# Reading an acidic, threonine-lined site through one binder's swaps

The residue to know on this target is an aspartate in a loop, with a second aspartate on a nearby strand: together they invite a positive charge from any binder that settles here. The target is an EGF-like domain-containing protein from Bdelloidea. Its structures here, and every statement about binding, come from computation, not experiment.

Target sequence: MTDGMPRHCVPECKNNGTCISQNTCSCPSGYTGPTCEVQSVELCPDNETRGKKLHLLVTFGNGSSQYSQATPDRFNFSTSYTQQFQPITYDGSFSFINRINDDTKGAWHTDATDHTGDPGGYMFLVNADPRPGQFYNSTVNNLCIGLRYEFSAYLANIVRPFGTIKPNVRFEIRSPPPENRLIVQSFSGEVPEEKTLTWRKYGLSFIAPSSTIVLLMISNAPGGGGNDLAIDDIAFTVCSNKDSGFCPSK

Starting binder, a 93-residue minibinder: MSEEEVDLSTGNASAEFVNLVLRHVPLENLDDEDMRELLRLAKRFYREGDPPKRIYLRIDDDGDVTVTADDATPEDDEFARELAELIRRLRRR

Computed backbone of the complex, before any changes:
Amino acid sequence: MTDGMPRHCVPECKNNGTCISQNTCSCPSGYTGPTCEVQSVELCPDNETRGKKLHLLVTFGNGSSQYSQATPDRFNFSTSYTQQFQPITYDGSFSFINRINDDTKGAWHTDATDHTGDPGGYMFLVNADPRPGQFYNSTVNNLCIGLRYEFSAYLANIVRPFGTIKPNVRFEIRSPPPENRLIVQSFSGEVPEEKTLTWRKYGLSFIAPSSTIVLLMISNAPGGGGNDLAIDDIAFTVCSNKDSGFCPSK
Amino acid sequence: MSEEEVDLSTGNASAEFVNLVLRHVPLENLDDEDMRELLRLAKRFYREGDPPKRIYLRIDDDGDVTVTADDATPEDDEFARELAELIRRLRRR
Repeated sequence: MTDGMPRHCVPECKNNGTCISQNTCSCPSGYTGPTCEVQSVELCPDNETRGKKLHLLVTFGNGSSQYSQATPDRFNFSTSYTQQFQPITYDGSFSFINRINDDTKGAWHTDATDHTGDPGGYMFLVNADPRPGQFYNSTVNNLCIGLRYEFSAYLANIVRPFGTIKPNVRFEIRSPPPENRLIVQSFSGEVPEEKTLTWRKYGLSFIAPSSTIVLLMISNAPGGGGNDLAIDDIAFTVCSNKDSGFCPSK
Repeated sequence: MSEEEVDLSTGNASAEFVNLVLRHVPLENLDDEDMRELLRLAKRFYREGDPPKRIYLRIDDDGDVTVTADDATPEDDEFARELAELIRRLRRR
């Protein structure tokens, strides 16, 4: 720091970055790059989300029946996939299920529970279509413009190590219709086959550019055998209260 | 005494439930297993059958926690008891 000298950043720091020395920007949380021009989409640290307001939580319920009779509307989302209530599966289908079927080859995790360990807990089981198709679409309102939010879900590959096609989920944030502009996206990457069904958290974070946005999960894996995943505990939450944003008027 | 009520027949009941609980527990030592247990209870708002339409959380000046539900069935009473036990445990942290 040079006392008595003006601080100069050319080009100037973006996104409310602070020029702290010649051509050096200090970036606010969620931005990076030499002029703070890049928005990070990484999941927020757990200490920034714990105890924060949840705008959305989809847990899929529990029950004694293998197949839940609930439809996506009960959980405030839509899907391009077809719901199944019996052990018939094909690409582009889904079910809310508390016990994974026996595929007769020993490949599927028939002993697994949902993410919470509830024996009757339903999970969102998706037989993903090799073409990009949105299996989850939901709208969230009443966001504070300028605050950071996290869209996340727990994912697990239902297949044991058989060497099949691994699911890959594209998480997207879009403006609502009619604009439908892509704001940010992030990919889960391949969700690995594991010896026991293993839940991991995937998703993205972003700075809300408006009070209403659309959340999407889209299949992004090649065709072939496999490409089947379980999804649980879909959430949308505030990351940090550090910055004031513009919240919707009452 | 602290008292809240939540209408669970509308909107995003699981999120509203989790938000309610987290307003009444200390957050500093809340671990992943505590969160998983909370999420497990949240699933019961979408259980088979008819979930309660409204729950009431009361914490008196002695720190005693009571949870009740409108038109409670035996399943609702069990749910309320489990919720109260979770809140008591988390508040002791």

That aspartate is the target's D114, and its strand partner is D232. In the starting pose the binder's K43, on helix 2, forms salt bridges with both and hydrogen-bonds to the backbone of T59 and Y122. Helix 1 of the binder lies along the target's greasy strip, L54, L56 and L57. The binder's Y46 sits against R74 and F75, while its E48 hydrogen-bonds around N62, S64, S65 and Y122.

## Helix 2 and the G51 edge

The first design carries L39R/K43A, both on helix 2. In the presence of L39R/K43A, predicted binding to the target appears about unaffected, so the starting binder stays the incumbent. L39 packs on the target's L57; R39 only grazes L54, L57 and A235. K43 gives up its salt bridges and hydrogen bonds, and A43 keeps just T59. The contacts do not explain why so little changes, though R40 does pick up a salt bridge with D118.

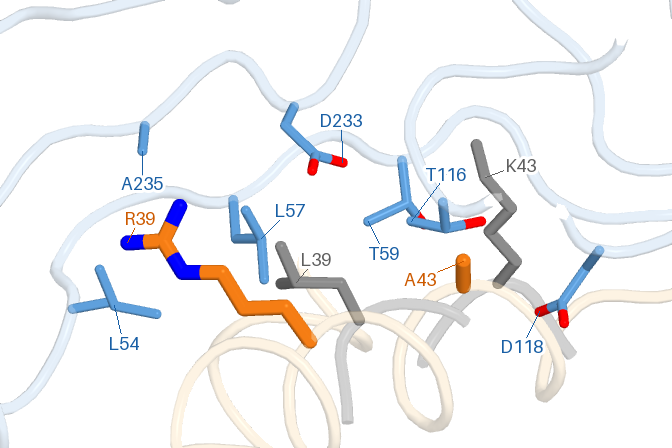
Close-up of K43A and L39R, old side chains gray, new ones orange and target residues blue, including L57, T59, T116 and D118. Only one of the repeated predictions is pictured each time, with dashes for its possible hydrogen bonds; the discussion ignores those that don't recur across predictions.

Next comes L27R/R36S, one swap in the loop between the helices and one on helix 2. L27R/R36S appears to have almost no effect on modelled binding to the target, and neither swap is kept. Residue 27 packs on G51 as leucine and as arginine alike. R36 hydrogen-bonds to the backbone of H115 and packs on T116; S36 has no steady contact. E48 shifts toward S68 and Q69, which may offset part of that loss.

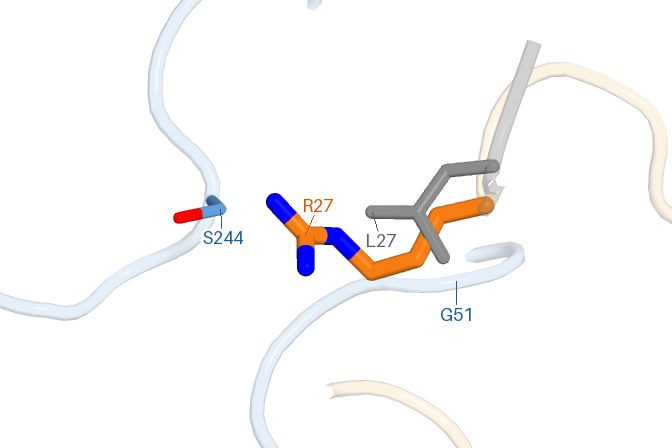
Close-up of L27R, the old binder laid onto the new pose, with target residues G51 and S244.

## Where helix 1 begins

G11P/S14P places two prolines around the start of helix 1. With G11P/S14P, the binder is predicted to bind the target more tightly, and both swaps join the incumbent. G11 hardly meets the target, whereas P11 packs on R74, F75 and N76. S14 packs on L57 and hydrogen-bonds to T59; P14 gives up the hydrogen bond and packs on both. A plausible inference is that the added nonpolar surface suits this patch, but the two prolines arrive together and cannot be ranked.

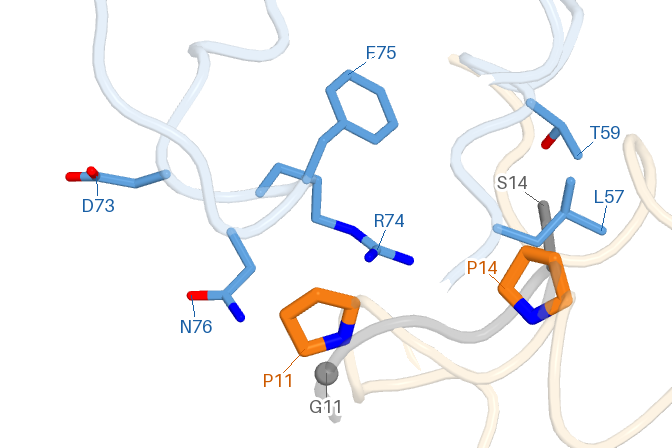
Close-up of G11P and S14P, the old binder laid onto the new pose, with target residues L57, T59, R74, F75 and N76.

## Helix 2 beside D118

R40L/Y46S changes helix 2 and the loop after it. One would expect the R40L/Y46S variant to bind the target more weakly than the incumbent, which stands. R40 hydrogen-bonds to the backbone of T116 and packs on T116 and D118; L40 keeps only D118. Y46 packs on G61, A70, R74 and F75, and S46 loses all of that, keeping a backbone-to-backbone hydrogen bond with N62. The lost aromatic surface probably matters, but the R40 change may share the blame.

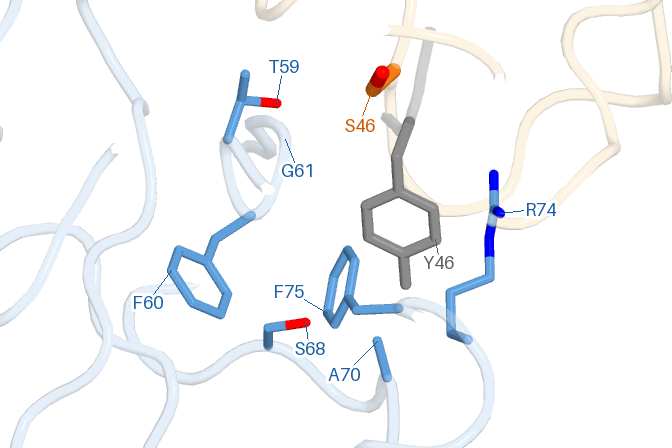
Close-up of Y46S, with target residues G61, A70, R74 and F75.

R40L returns in R40L/K43R, both on helix 2. Grafting R40L/K43R onto the incumbent is predicted to loosen its grip on the target, so neither is carried forward. L40 now packs on T116 alone. R43 keeps a positive charge but exchanges the salt bridges with D114 and D232 for one with D233, and loses the hydrogen bonds to the T59 and Y122 backbone. Either swap could be responsible.

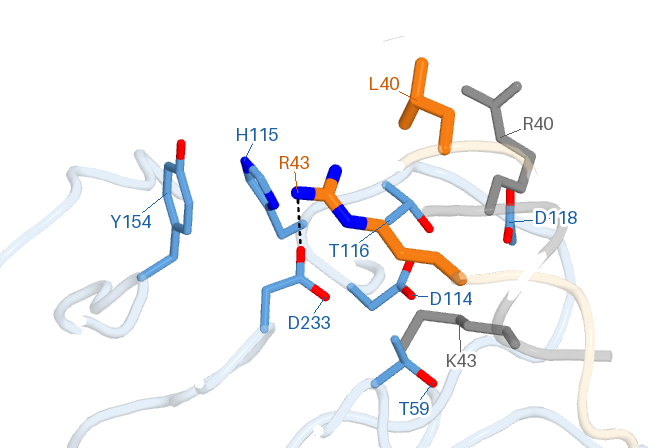
Close-up of K43R and R40L, with target residues T59, D114, T116, D118 and D233.

R40D/R47K pairs a charge reversal on helix 2 with a conservative swap in the following loop. In the presence of R40D/R47K, predicted binding to the target appears diminished, and the incumbent is unchanged. D40 loses the T116 contacts and sits near D118, so repulsion between like charges is a likely reason. Residue 47 only brushes N62, as arginine or as lysine.

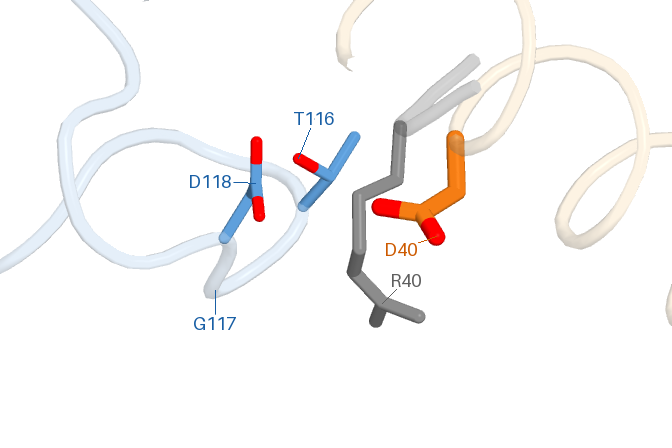
Close-up of R40D, with target residues T116, G117 and D118.

P14N/R40Y touches both helices. P14N/R40Y appears to have little or no effect on computed binding to the target, and the incumbent keeps P14 and R40. N14 still packs on L57 and T59 and adds hydrogen bonds to T59. Y40 loses R40's hydrogen bond to the T116 backbone but still packs on T116 and D118. Tyrosine, being both large and polar, may suit this edge better than leucine does.

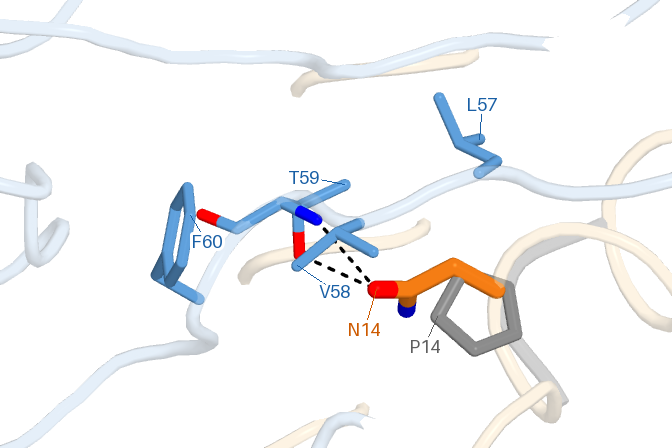
Close-up of P14N, with target residues L57, V58, T59 and F60.

## G51, D114 and the aromatic corner

L22S/K43Q alters helix 1 near G51 and helix 2 near D114. With L22S/K43Q, the binder is modelled to bind the target about as tightly, and the incumbent remains. S22 still packs on G51, as L22 does. Q43 loses both salt bridges but hydrogen-bonds to D114, T116 and D118, so neutral polarity may partly stand in for charge here.

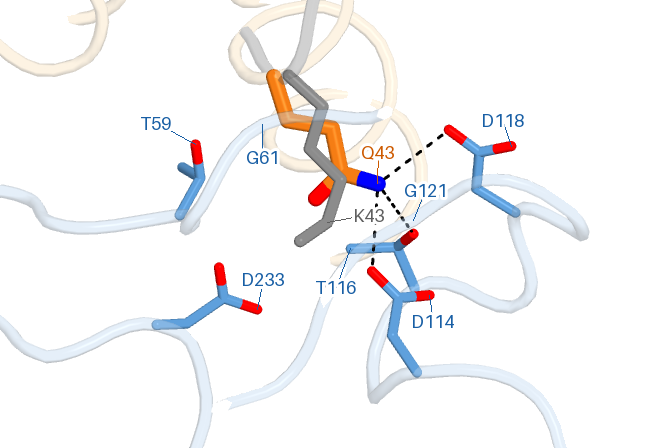
Close-up of K43Q, with target residues T59, G61, D114, T116 and D118.

L27A/Y46F covers the loop between the helices and the loop after helix 2. One would expect the L27A/Y46F variant to bind the target more tightly than the incumbent, and both swaps are kept. The contacts do not explain the gain: A27 barely meets R50 and G51 where L27 packs on G51, and F46 has only light contact with G61, N62 and R74 where Y46 packs more broadly. F46 does keep the aromatic ring while shedding the hydroxyl.

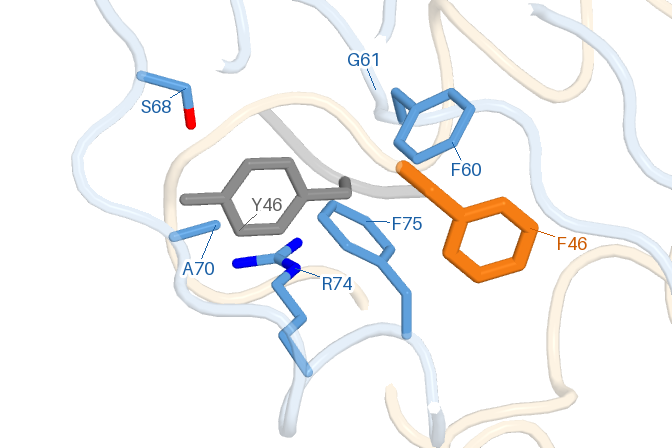
Close-up of Y46F, with target residues G61, S68, A70, R74 and F75.

## L57 and the acids around it

L39R/K43R puts two arginines on helix 2. Grafting L39R/K43R onto the incumbent is predicted to loosen its grip on the target by a large margin, and both are dropped. Yet the contacts look rich: R39 packs on L57 and forms a salt bridge with D233, while R43 forms salt bridges with D114, D232 and D233. They do not account for the drop, a reminder that more charge pairs need not mean a better prediction.

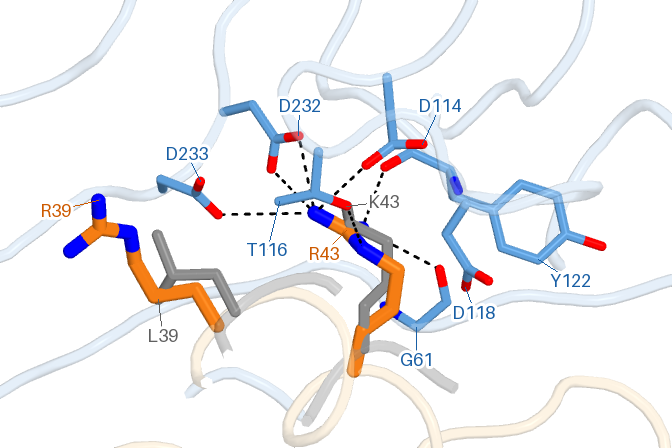
Close-up of K43R and L39R, with target residues D114, T116, Y122, D232 and D233.

L22M/D32S changes one residue on each helix. In the presence of L22M/D32S, predicted binding to the target appears diminished, and the incumbent holds. M22 packs on G51 just as L22 does. D32 lies near the like-charged D46, and S32 has no steady contact. Removing that apparent clash should help, if anything, so the contacts leave this result unexplained.

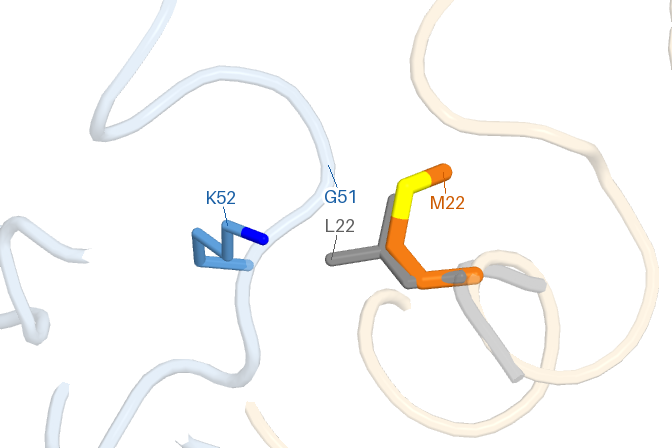
Close-up of L22M, with target residues G51 and K52.

P14R/R40V again pairs helix 1 with helix 2. P14R/R40V appears to impair predicted binding to the target, so P14 and R40 stay. R14 packs on L57, T59 and F75 and hydrogen-bonds to the T59 backbone. V40 still packs on T116 and D118 but loses the hydrogen bond to the T116 backbone. That lost polar contact may contribute, though the swaps cannot be separated.

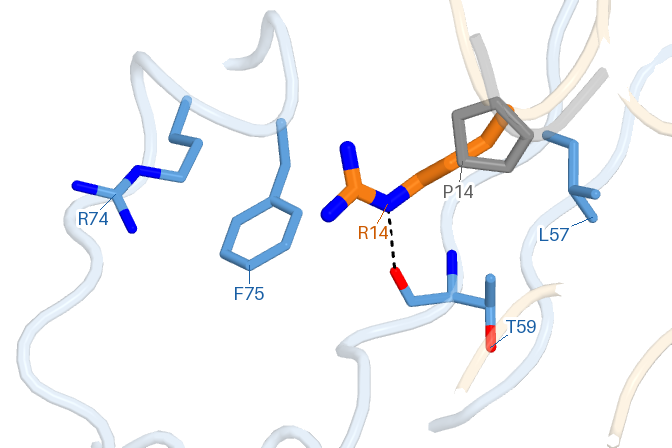
Close-up of P14R, with target residues L57, T59, R74 and F75.

## The loop after helix 2

F46I/E48K changes two nearby loop residues. With F46I/E48K, the binder is predicted to bind the target far less tightly, and the incumbent keeps F46 and E48. I46 packs on G61, so it is not short of contact. E48 hydrogen-bonds to S68, Y122 and the backbone of N62 and Q69; K48 keeps none of this. Reversing the charge probably disrupts that network, although losing the aromatic ring may add to the damage.

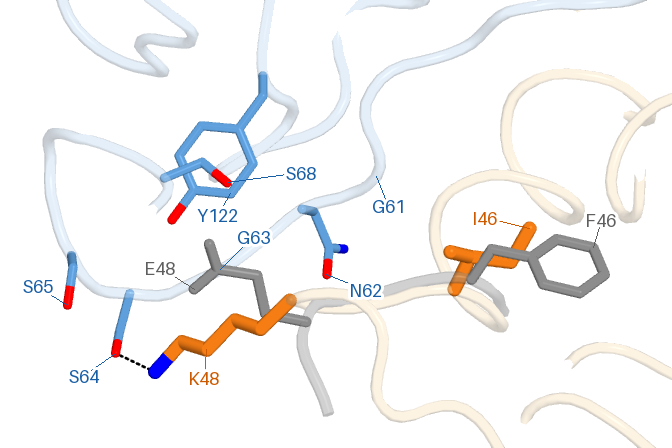
Close-up of E48K and F46I, with target residues G61, N62, S68 and Y122.

R36T/R44S shortens two arginines on helix 2. One would expect the R36T/R44S variant to bind the target more weakly than the incumbent, which is retained. T36 barely touches T116 and loses R36's hydrogen bond to the H115 backbone; S44 only grazes D118, on which R44 packs. Smaller side chains probably reach this loop less well, but the share of each is unknown.

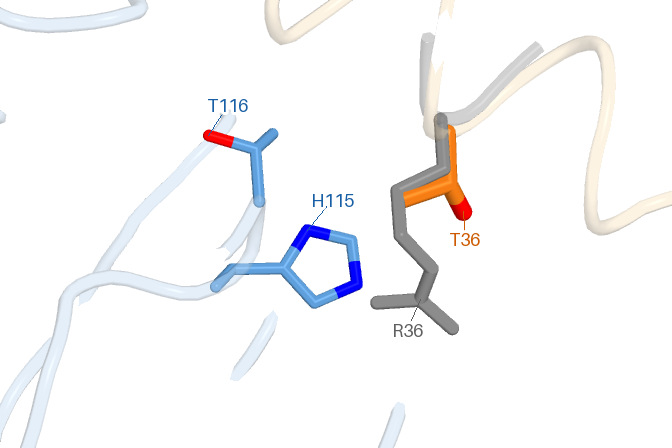
Close-up of R36T, with target residues H115 and T116.

The overall best is therefore the starting binder plus G11P, S14P, L27A and Y46F, predicted to bind far better than the start.

Final binder: MSEEEVDLSTPNAPAEFVNLVLRHVPAENLDDEDMRELLRLAKRFFREGDPPKRIYLRIDDDGDVTVTADDATPEDDEFARELAELIRRLRRR

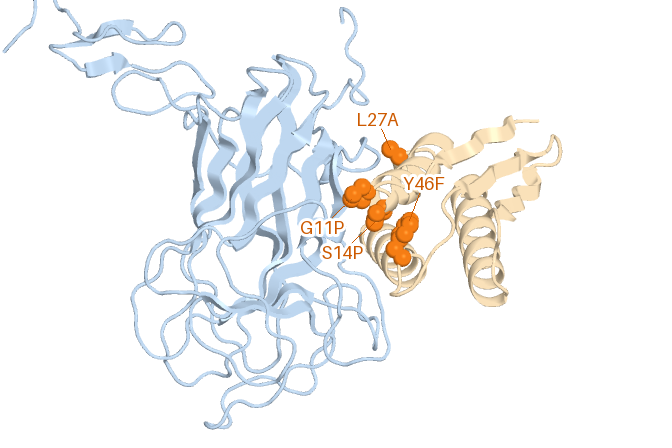
The whole final complex, target pale blue and binder pale orange, with side chains that differ from the start as orange spheres.

## What this target wants from a binder

The predictions favor a nonpolar face on helix 1 against L54, L56 and L57, with proline at 11 and 14 as a pair; asparagine at 14 also looks tolerable. Near T116 and D118, they favor arginine at 40, with tyrosine a possible substitute; leucine, valine and aspartate all appear in weaker designs. At 46 they favor an aromatic, phenylalanine over tyrosine if L27A is not the cause of that gain. At 48, glutamate looks worth keeping for its hydrogen bonds.

Position 43 calls for more caution. Lysine pairs neatly with D114 and D232, yet alanine and glutamine hold level in their pairings, while arginine appears only in weaker designs. Small or polar residues seem acceptable beside G51, at 22 and 27. What to avoid, on these predictions, is an acid facing D118, a lysine at 48, and the assumption that extra salt bridges alone will improve the fit.